A cysteine near the end of a target loop is the most distinctive residue of this site. It belongs to the Post-SET domain-containing protein from Planctomycetia, and it lies beside a groove lined with both greasy and charged side chains. The binder is a nanobody, a small single-domain antibody that reaches its target mainly through loops. Structures and outcomes alike are computed, not measured: each effect described here rests on how a structure prediction model scores the interface.

Target sequence: MRIYPRHLPVIADEPQAEEFRVIDVDDHRGQGVEVLRRFAAGELLFRMNGVLRDYVTQYTLQVGPNEHLDDPYVGGKVLHCCDPNSMLEPRTRCYIAVRDIEPGELLTMDYDLTEDYLFKAFECRCGADNCRGYVAGRLAEVPAVANA
Starting binder sequence: QVQLVESGGGLVQAGGSLRLSCAASGRTSSISTMGWFRQAPGKEREFVAAIRWISGSTYYADSVKGRFTISRDNAKNTVYLQMNSLKPEDTAVYYCAAAENIFKPVLAPGSYDYWGQGTQVTVSS

The predicted pose of the binder on its target:
Amino acid sequence: MRIYPRHLPVIADEPQAEEFRVIDVDDHRGQGVEVLRRFAAGELLFRMNGVLRDYVTQYTLQVGPNEHLDDPYVGGKVLHCCDPNSMLEPRTRCYIAVRDIEPGELLTMDYDLTEDYLFKAFECRCGADNCRGYVAGRLAEVPAVANA
Amino acid sequence: QVQLVESGGGLVQAGGSLRLSCAASGRTSSISTMGWFRQAPGKEREFVAAIRWISGSTYYADSVKGRFTISRDNAKNTVYLQMNSLKPEDTAVYYCAAAENIFKPVLAPGSYDYWGQGTQVTVSS
């Protein structure tokens, strides 16, 4: 069953409701994408749909220089983790599992691997051993408090 | 700084029902998920059920699906496990657990930061 709204064209490898769902996570993070079946490392998760923009919004993912795919339905709701279980491949606009993912896990990606600048930088509380503490995009300056 | 207190355990005949409760106190605003695990003598602790605090999404071990129901009362910081159609195989100490990190696997005991003392459930045949 399709997750994307009916007015968007159907695309290959789009997310299905049997495999993923959007859930409320908490007040700080808002929403996230939950996995409903097992995926193996290296497996295709889904291809993003959306509108290509030359500016950043809360739900864009950068797919090239000044190219931001605005997906407020699924792909733009994948949360950040400094030790993520998935990655976004910008050329294909596909999420790929980087390790085995179990049902009930939230999908995560490292925003600093794709995003020059985030719509809103944030203090990171992902809990990973390598957590950077602050995430703003790969070209953004780290606040002085984070370097103290 | 979260304390969990289970109640509702006891002795019941096969086919019967029990309702377990777990009251959370302390810094409960940090909780993302609450769950139930069980451990029979000589066996490893196994997942039973979990519920995400905000979304209300529920998760069940295959062995209990259709028989057990997890629910929550956020105003009381309490989760419940309604156990119906109980079998002798359900005999175990049942532990309430709470997790702070939303990114850890819901089914894994290592994801949970706080544990209750456990409550005994005994199902006689």

Residues are numbered straight along each chain as shown. The cysteine is the target's Cys126. In the starting model, binder Phe103, in the third binding loop (CDR3), lies against it, and the side chain of binder Asn101 hydrogen-bonds to its backbone. The second loop (CDR2) covers another part of the site, where binder Tyr59 meets the target's Glu34 and binder Arg52 reaches the target's Ile23 and the backbone of Gly104. Each variant below is compared with the working design, which is the best design so far, and replaces it only if the prediction improves.

Q: Binder Phe103 sits in CDR3 and touches the target's Arg29, Leu79, Leu106, Thr108 and Cys126. What does the mutation F103I do?

A: The predicted effect is strongly negative, so the working design stays as it is. The model offers no reliable placement for the variant, so its contacts can't be read. Isoleucine is still nonpolar, which suggests that the change in size and shape matters more here than polarity.

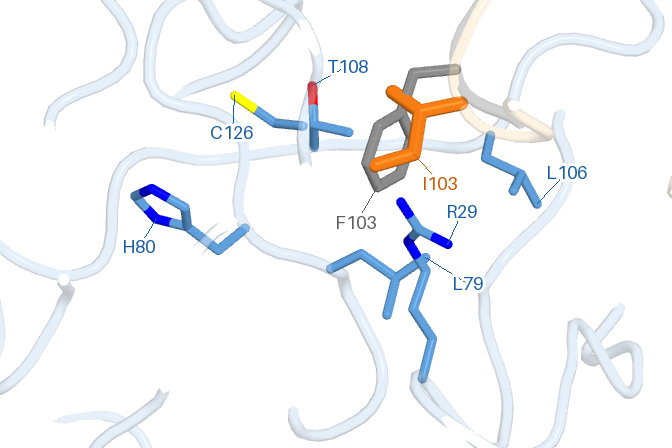
F103I in close-up, with the old side chain in gray, the new one in orange, and target residues including Leu106, Thr108 and Cys126 in blue. The close-ups each come from a single predicted structure, whose polar contacts are dashed; some don't hold up in repeat predictions, and the text doesn't count them.

Q: Binder Ser55, in CDR2, makes only slight contact with the target's Ile23 and Asp24. What happens with S55E?

A: This variant comes out far behind in the prediction and is not kept. Its pose is too uncertain to show what Glu55 would touch. Glutamate is larger than serine and adds negative charge near the target's acidic Asp24, so crowding, repulsion or both may be at work.

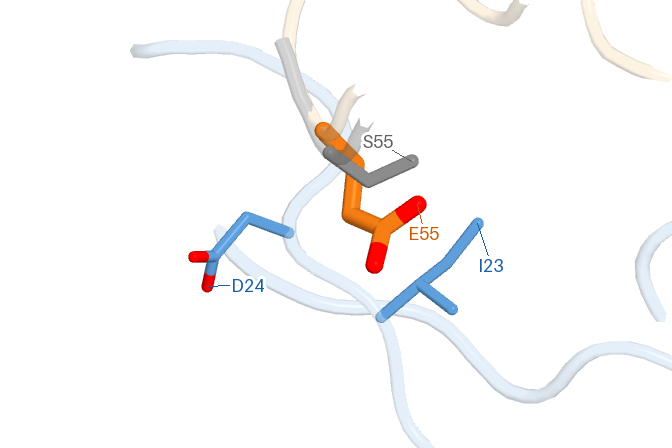
S55E beside the target's Ile23 and Asp24.

Q: Back at binder position 103, where Phe103 covers the target's Arg29, Leu79, Leu106, Thr108 and Cys126, what does F103L do?

A: F103L is predicted to improve binding, and it becomes part of the working design. Leu103 keeps the contacts with the target's Leu106, Thr108 and Cys126 and adds Cys81, while those with Arg29 and Leu79 go. Neighboring binder Ile102 also loses its contact with Arg29. A plausible reading is that a smaller nonpolar side chain suits the patch around Cys126, though the contacts alone don't show why leucine should do so much better than isoleucine.

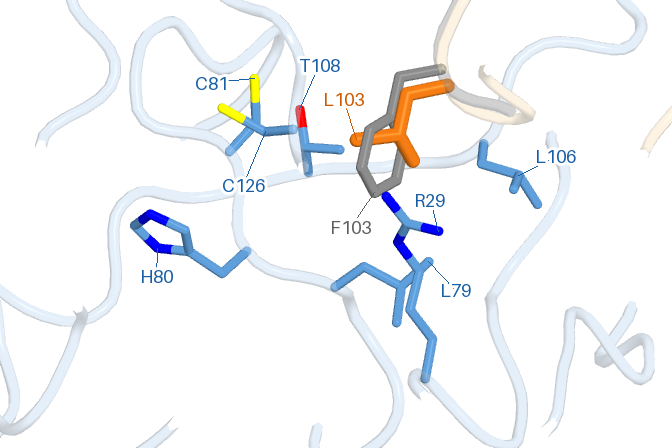
F103L near the target's Cys81, Leu106, Thr108 and Cys126.

Q: Binder Tyr59, in CDR2, both hydrogen-bonds to the target's Glu34 and lies against it. What follows from Y59H?

A: The predicted effect is positive, and the working design now carries His59 along with Leu103. His59 keeps the hydrogen bond to Glu34 and also rests on the target's Gly104. Around it, binder Arg52 forms a salt bridge with Glu34, binder Ser57 hydrogen-bonds to the same residue, and binder Val106 reaches Gly104. Histidine is smaller than tyrosine yet still polar, which may leave room for these neighbors to gather around the acidic Glu34.

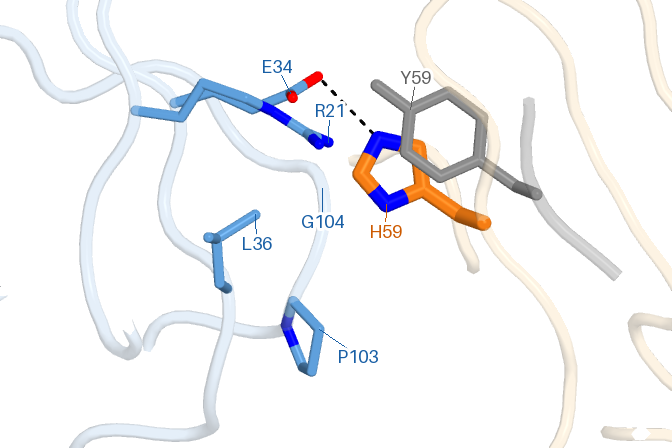
Y59H near the target's Glu34 and Gly104.

Q: Binder Leu103 now lies against the target's Leu106, Thr108 and Cys126. What does L103T do there?

A: L103T comes out far behind in the prediction, and Leu103 stays. No dependable pose emerges, so any new contacts remain unknown. Threonine is smaller and more polar than leucine, and probably fills this largely nonpolar patch less well.

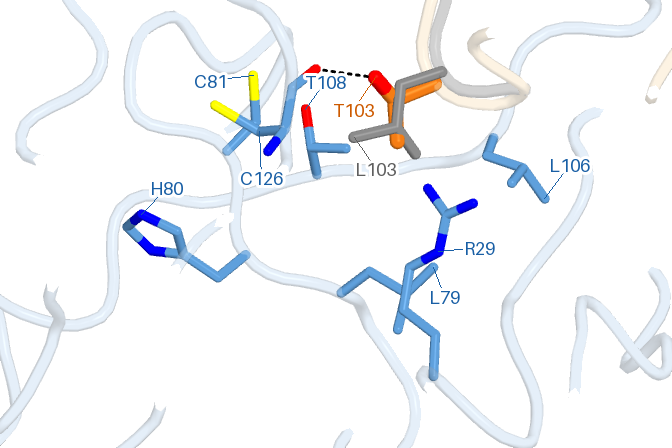
L103T among target residues including Leu106, Thr108 and Cys126.

Q: Further along CDR3, binder Leu107 rests on the target's Glu102. What if L107G removes its side chain?

A: The variant is predicted to impair binding, and the working design is unchanged. Gly107 has no lasting contact with the target. The likely reason is simple: without a side chain, nothing at this position covers Glu102.

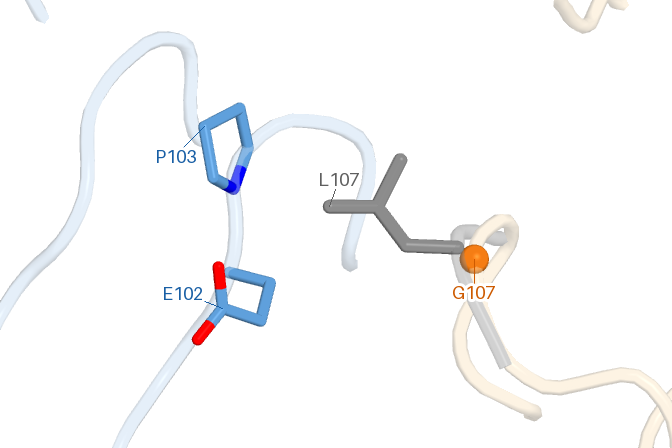
L107G near the target's Glu102 and Pro103.

Q: What does a long, positively charged side chain do at binder position 103, where Leu103 touches the target's Leu106, Thr108 and Cys126? The mutation is L103R.

A: Its predicted effect is strongly negative, and it is set aside. The model does not settle on a believable pose, so there are no contacts to interpret. Placing a charge where leucine meets mostly nonpolar surface is probably costly.

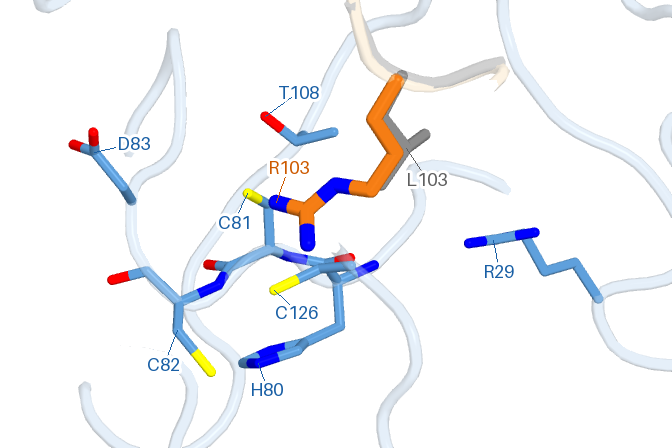
L103R laid onto the earlier design's pose, near target residues including Cys81, Thr108 and Cys126.

Q: In the working design, binder Ser55 lies against the target's Ile23. Does S55I, which puts one isoleucine next to another, change the prediction?

A: It does, and by a wide margin: S55I is predicted to impair binding severely, so Ser55 remains. Where Ile55 would sit is unclear from the model. Glutamate and isoleucine differ in charge and polarity, but both are larger than serine, so lack of room is the explanation that fits both variants.

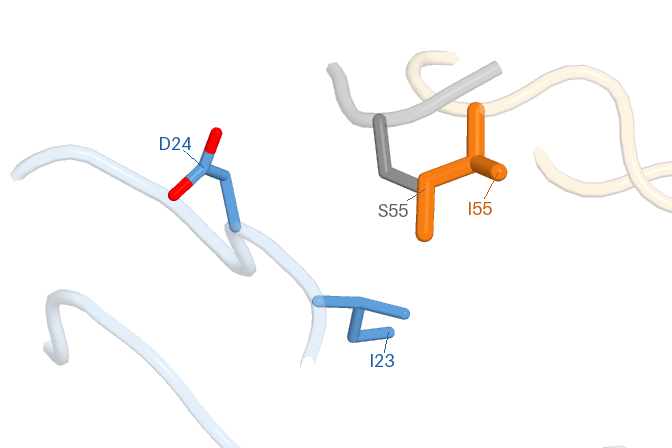
S55I beside the target's Ile23 and Asp24.

Q: Binder Leu107 still covers the target's Glu102. What happens when L107A leaves only a short stub of the side chain?

A: This variant comes out behind in the prediction, and the working design keeps Leu107. Ala107 makes no stable contact with the target. Alanine is nonpolar like leucine but smaller, so it is probably too short to reach Glu102.

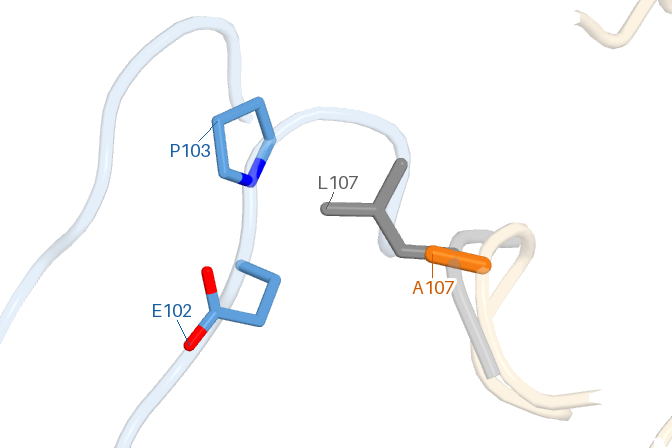
L107A near the target's Glu102 and Pro103.

Q: Binder Leu103 touches the target's Leu106, Thr108 and Cys126. How does the largest aromatic side chain fare in its place, through L103W?

A: The prediction puts L103W far behind, and it goes no further. Its modelled placement can't be trusted, so contacts offer no guide. Tryptophan is much bulkier than leucine, and the site may not have space for it.

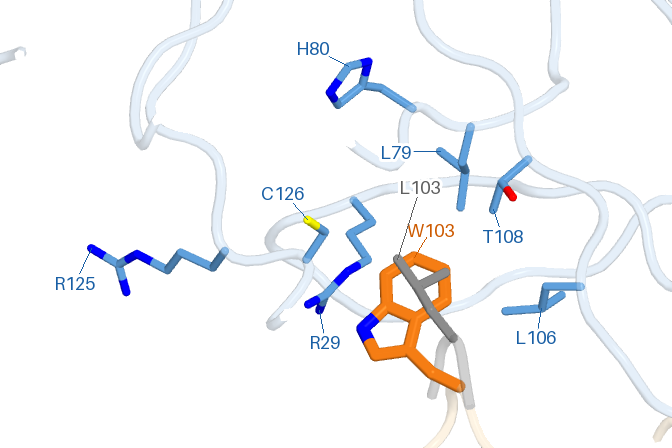
L103W near target residues including Leu106, Thr108 and Cys126.

Q: Next door, binder Ile102 lies against the target's Val25 and Leu106. What does I102F change?

A: Hardly anything: the predicted effect is neutral, and Ile102 stays in the working design. Phe102 touches the same two target residues. Binder Arg52 gains a contact with Leu106, and binder Ile54 gains one with Val25, yet neither brings a clear benefit. Both side chains are nonpolar, which may be why they perform alike.

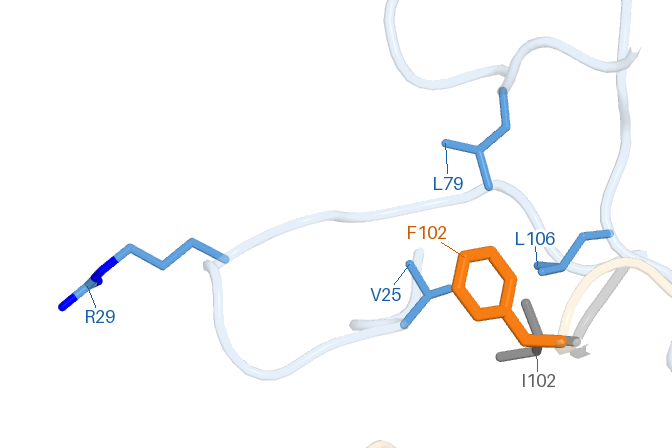
I102F near the target's Val25, Arg29 and Leu106.

Q: Binder His59 hydrogen-bonds to the target's Glu34 and rests on both Glu34 and Gly104. What does H59F do?

A: H59F is predicted to impair binding, so His59 is retained. Phe59 still lies on Glu34 and Gly104, but the hydrogen bond is gone, and binder Leu107 loses its contact with the target's Glu102. Phenylalanine is aromatic but nonpolar, and the missing polar link to Glu34 is the likely cost.

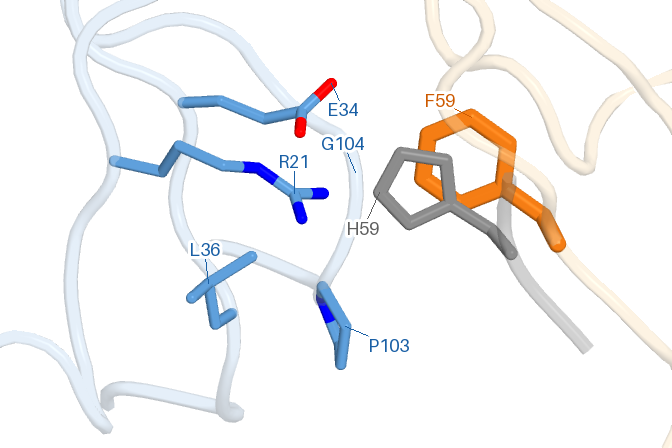
H59F near the target's Glu34 and Gly104.

Q: Binder Ile102 touches the target's Val25 and Leu106. What does I102P do at the same spot?

A: I102P comes out far ahead in the prediction and joins the working design. Pro102 keeps Val25, gives up Leu106 and touches the target's Arg29, while binder Arg52 now lies on Leu106. Proline is compact and nonpolar, which may suit Val25, but these modest shifts in contact don't account for so large a gain.

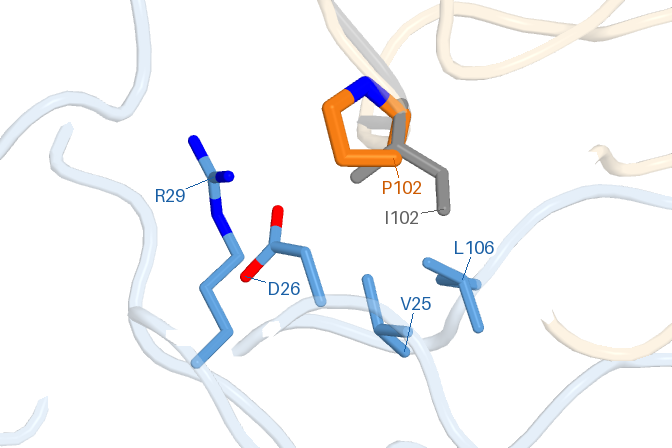
I102P near the target's Val25, Arg29 and Leu106.

Q: Binder Ser57, in CDR2, hydrogen-bonds to the target's Glu34. What does S57I do?

A: The predicted effect is negative, and Ser57 stays. Ile57 lies on the target's Arg21 and Ile23, and binder Arg52 also touches Ile23. In exchange, the hydrogen bond from position 57 disappears, binder Ser55 leaves Ile23, binder His59 no longer rests on Glu34, and binder Val106 leaves Gly104. Swapping a polar side chain for a nonpolar one beside an acidic residue probably explains part of the loss.

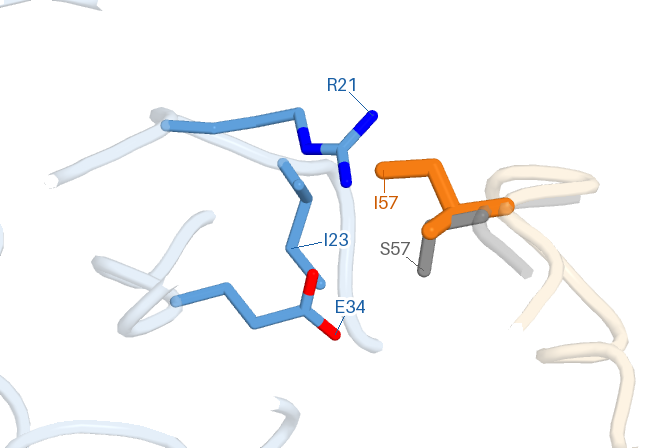
S57I near the target's Arg21, Ile23 and Glu34.

Q: Binder Val106, in CDR3, lies against the target's Gly104. What if V106G takes its side chain away?

A: V106G is predicted to impair binding, and the working design keeps Val106. Gly106 holds no steady contact with the target. Losing the nonpolar side chain that covers Gly104 is the likely reason.

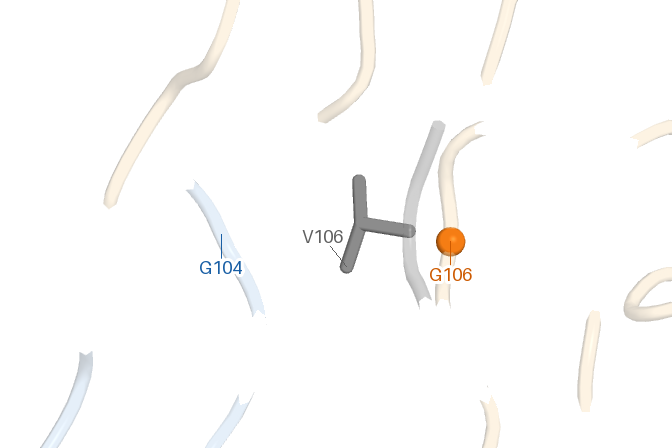
V106G beside the target's Gly104.

The best design overall is therefore the starting nanobody with F103L, Y59H and I102P. It is predicted to bind far better than the start, though whether it binds at all is unknown.

Final binder sequence: QVQLVESGGGLVQAGGSLRLSCAASGRTSSISTMGWFRQAPGKEREFVAAIRWISGSTHYADSVKGRFTISRDNAKNTVYLQMNSLKPEDTAVYYCAAAENPLKPVLAPGSYDYWGQGTQVTVSS

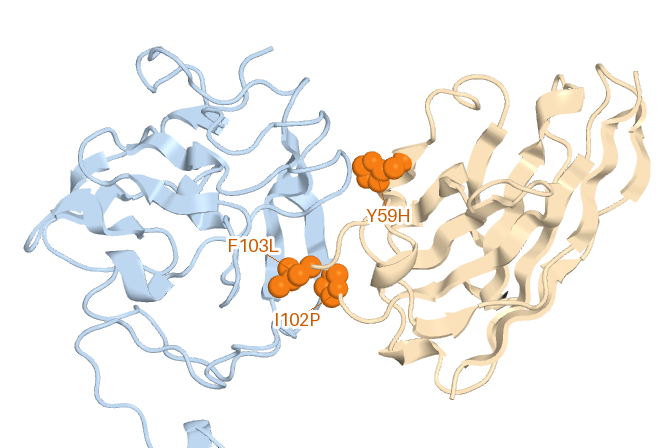
The whole final complex, with the target in pale blue, the binder in pale orange, and the side chains that differ from the start as orange spheres.

What does this target want from a binder? Near Cys126, the predictions favor leucine at binder position 103. Phenylalanine is workable but weaker, while isoleucine, threonine, arginine and tryptophan all fall far behind, so being nonpolar is not enough and fit seems to matter. Next to it, position 102 favors proline by a wide margin over isoleucine or phenylalanine, for reasons the contacts leave open.

Around the acidic Glu34, the predictions favor polar partners: histidine at 59, ahead of both tyrosine and phenylalanine, and serine at 57 rather than isoleucine. Arg52 adds a salt bridge in the final model, but no variant tests it directly. Position 55, near Ile23, favors small serine; the larger glutamate and isoleucine are both best avoided.

At the edge of CDR3, Val106 and Leu107 are worth keeping as nonpolar side chains that cover Gly104 and Glu102. Trimming either one is predicted to cost binding. Asn101, Ile54 and Pro105 also touch the target in the final model, but their importance remains untested.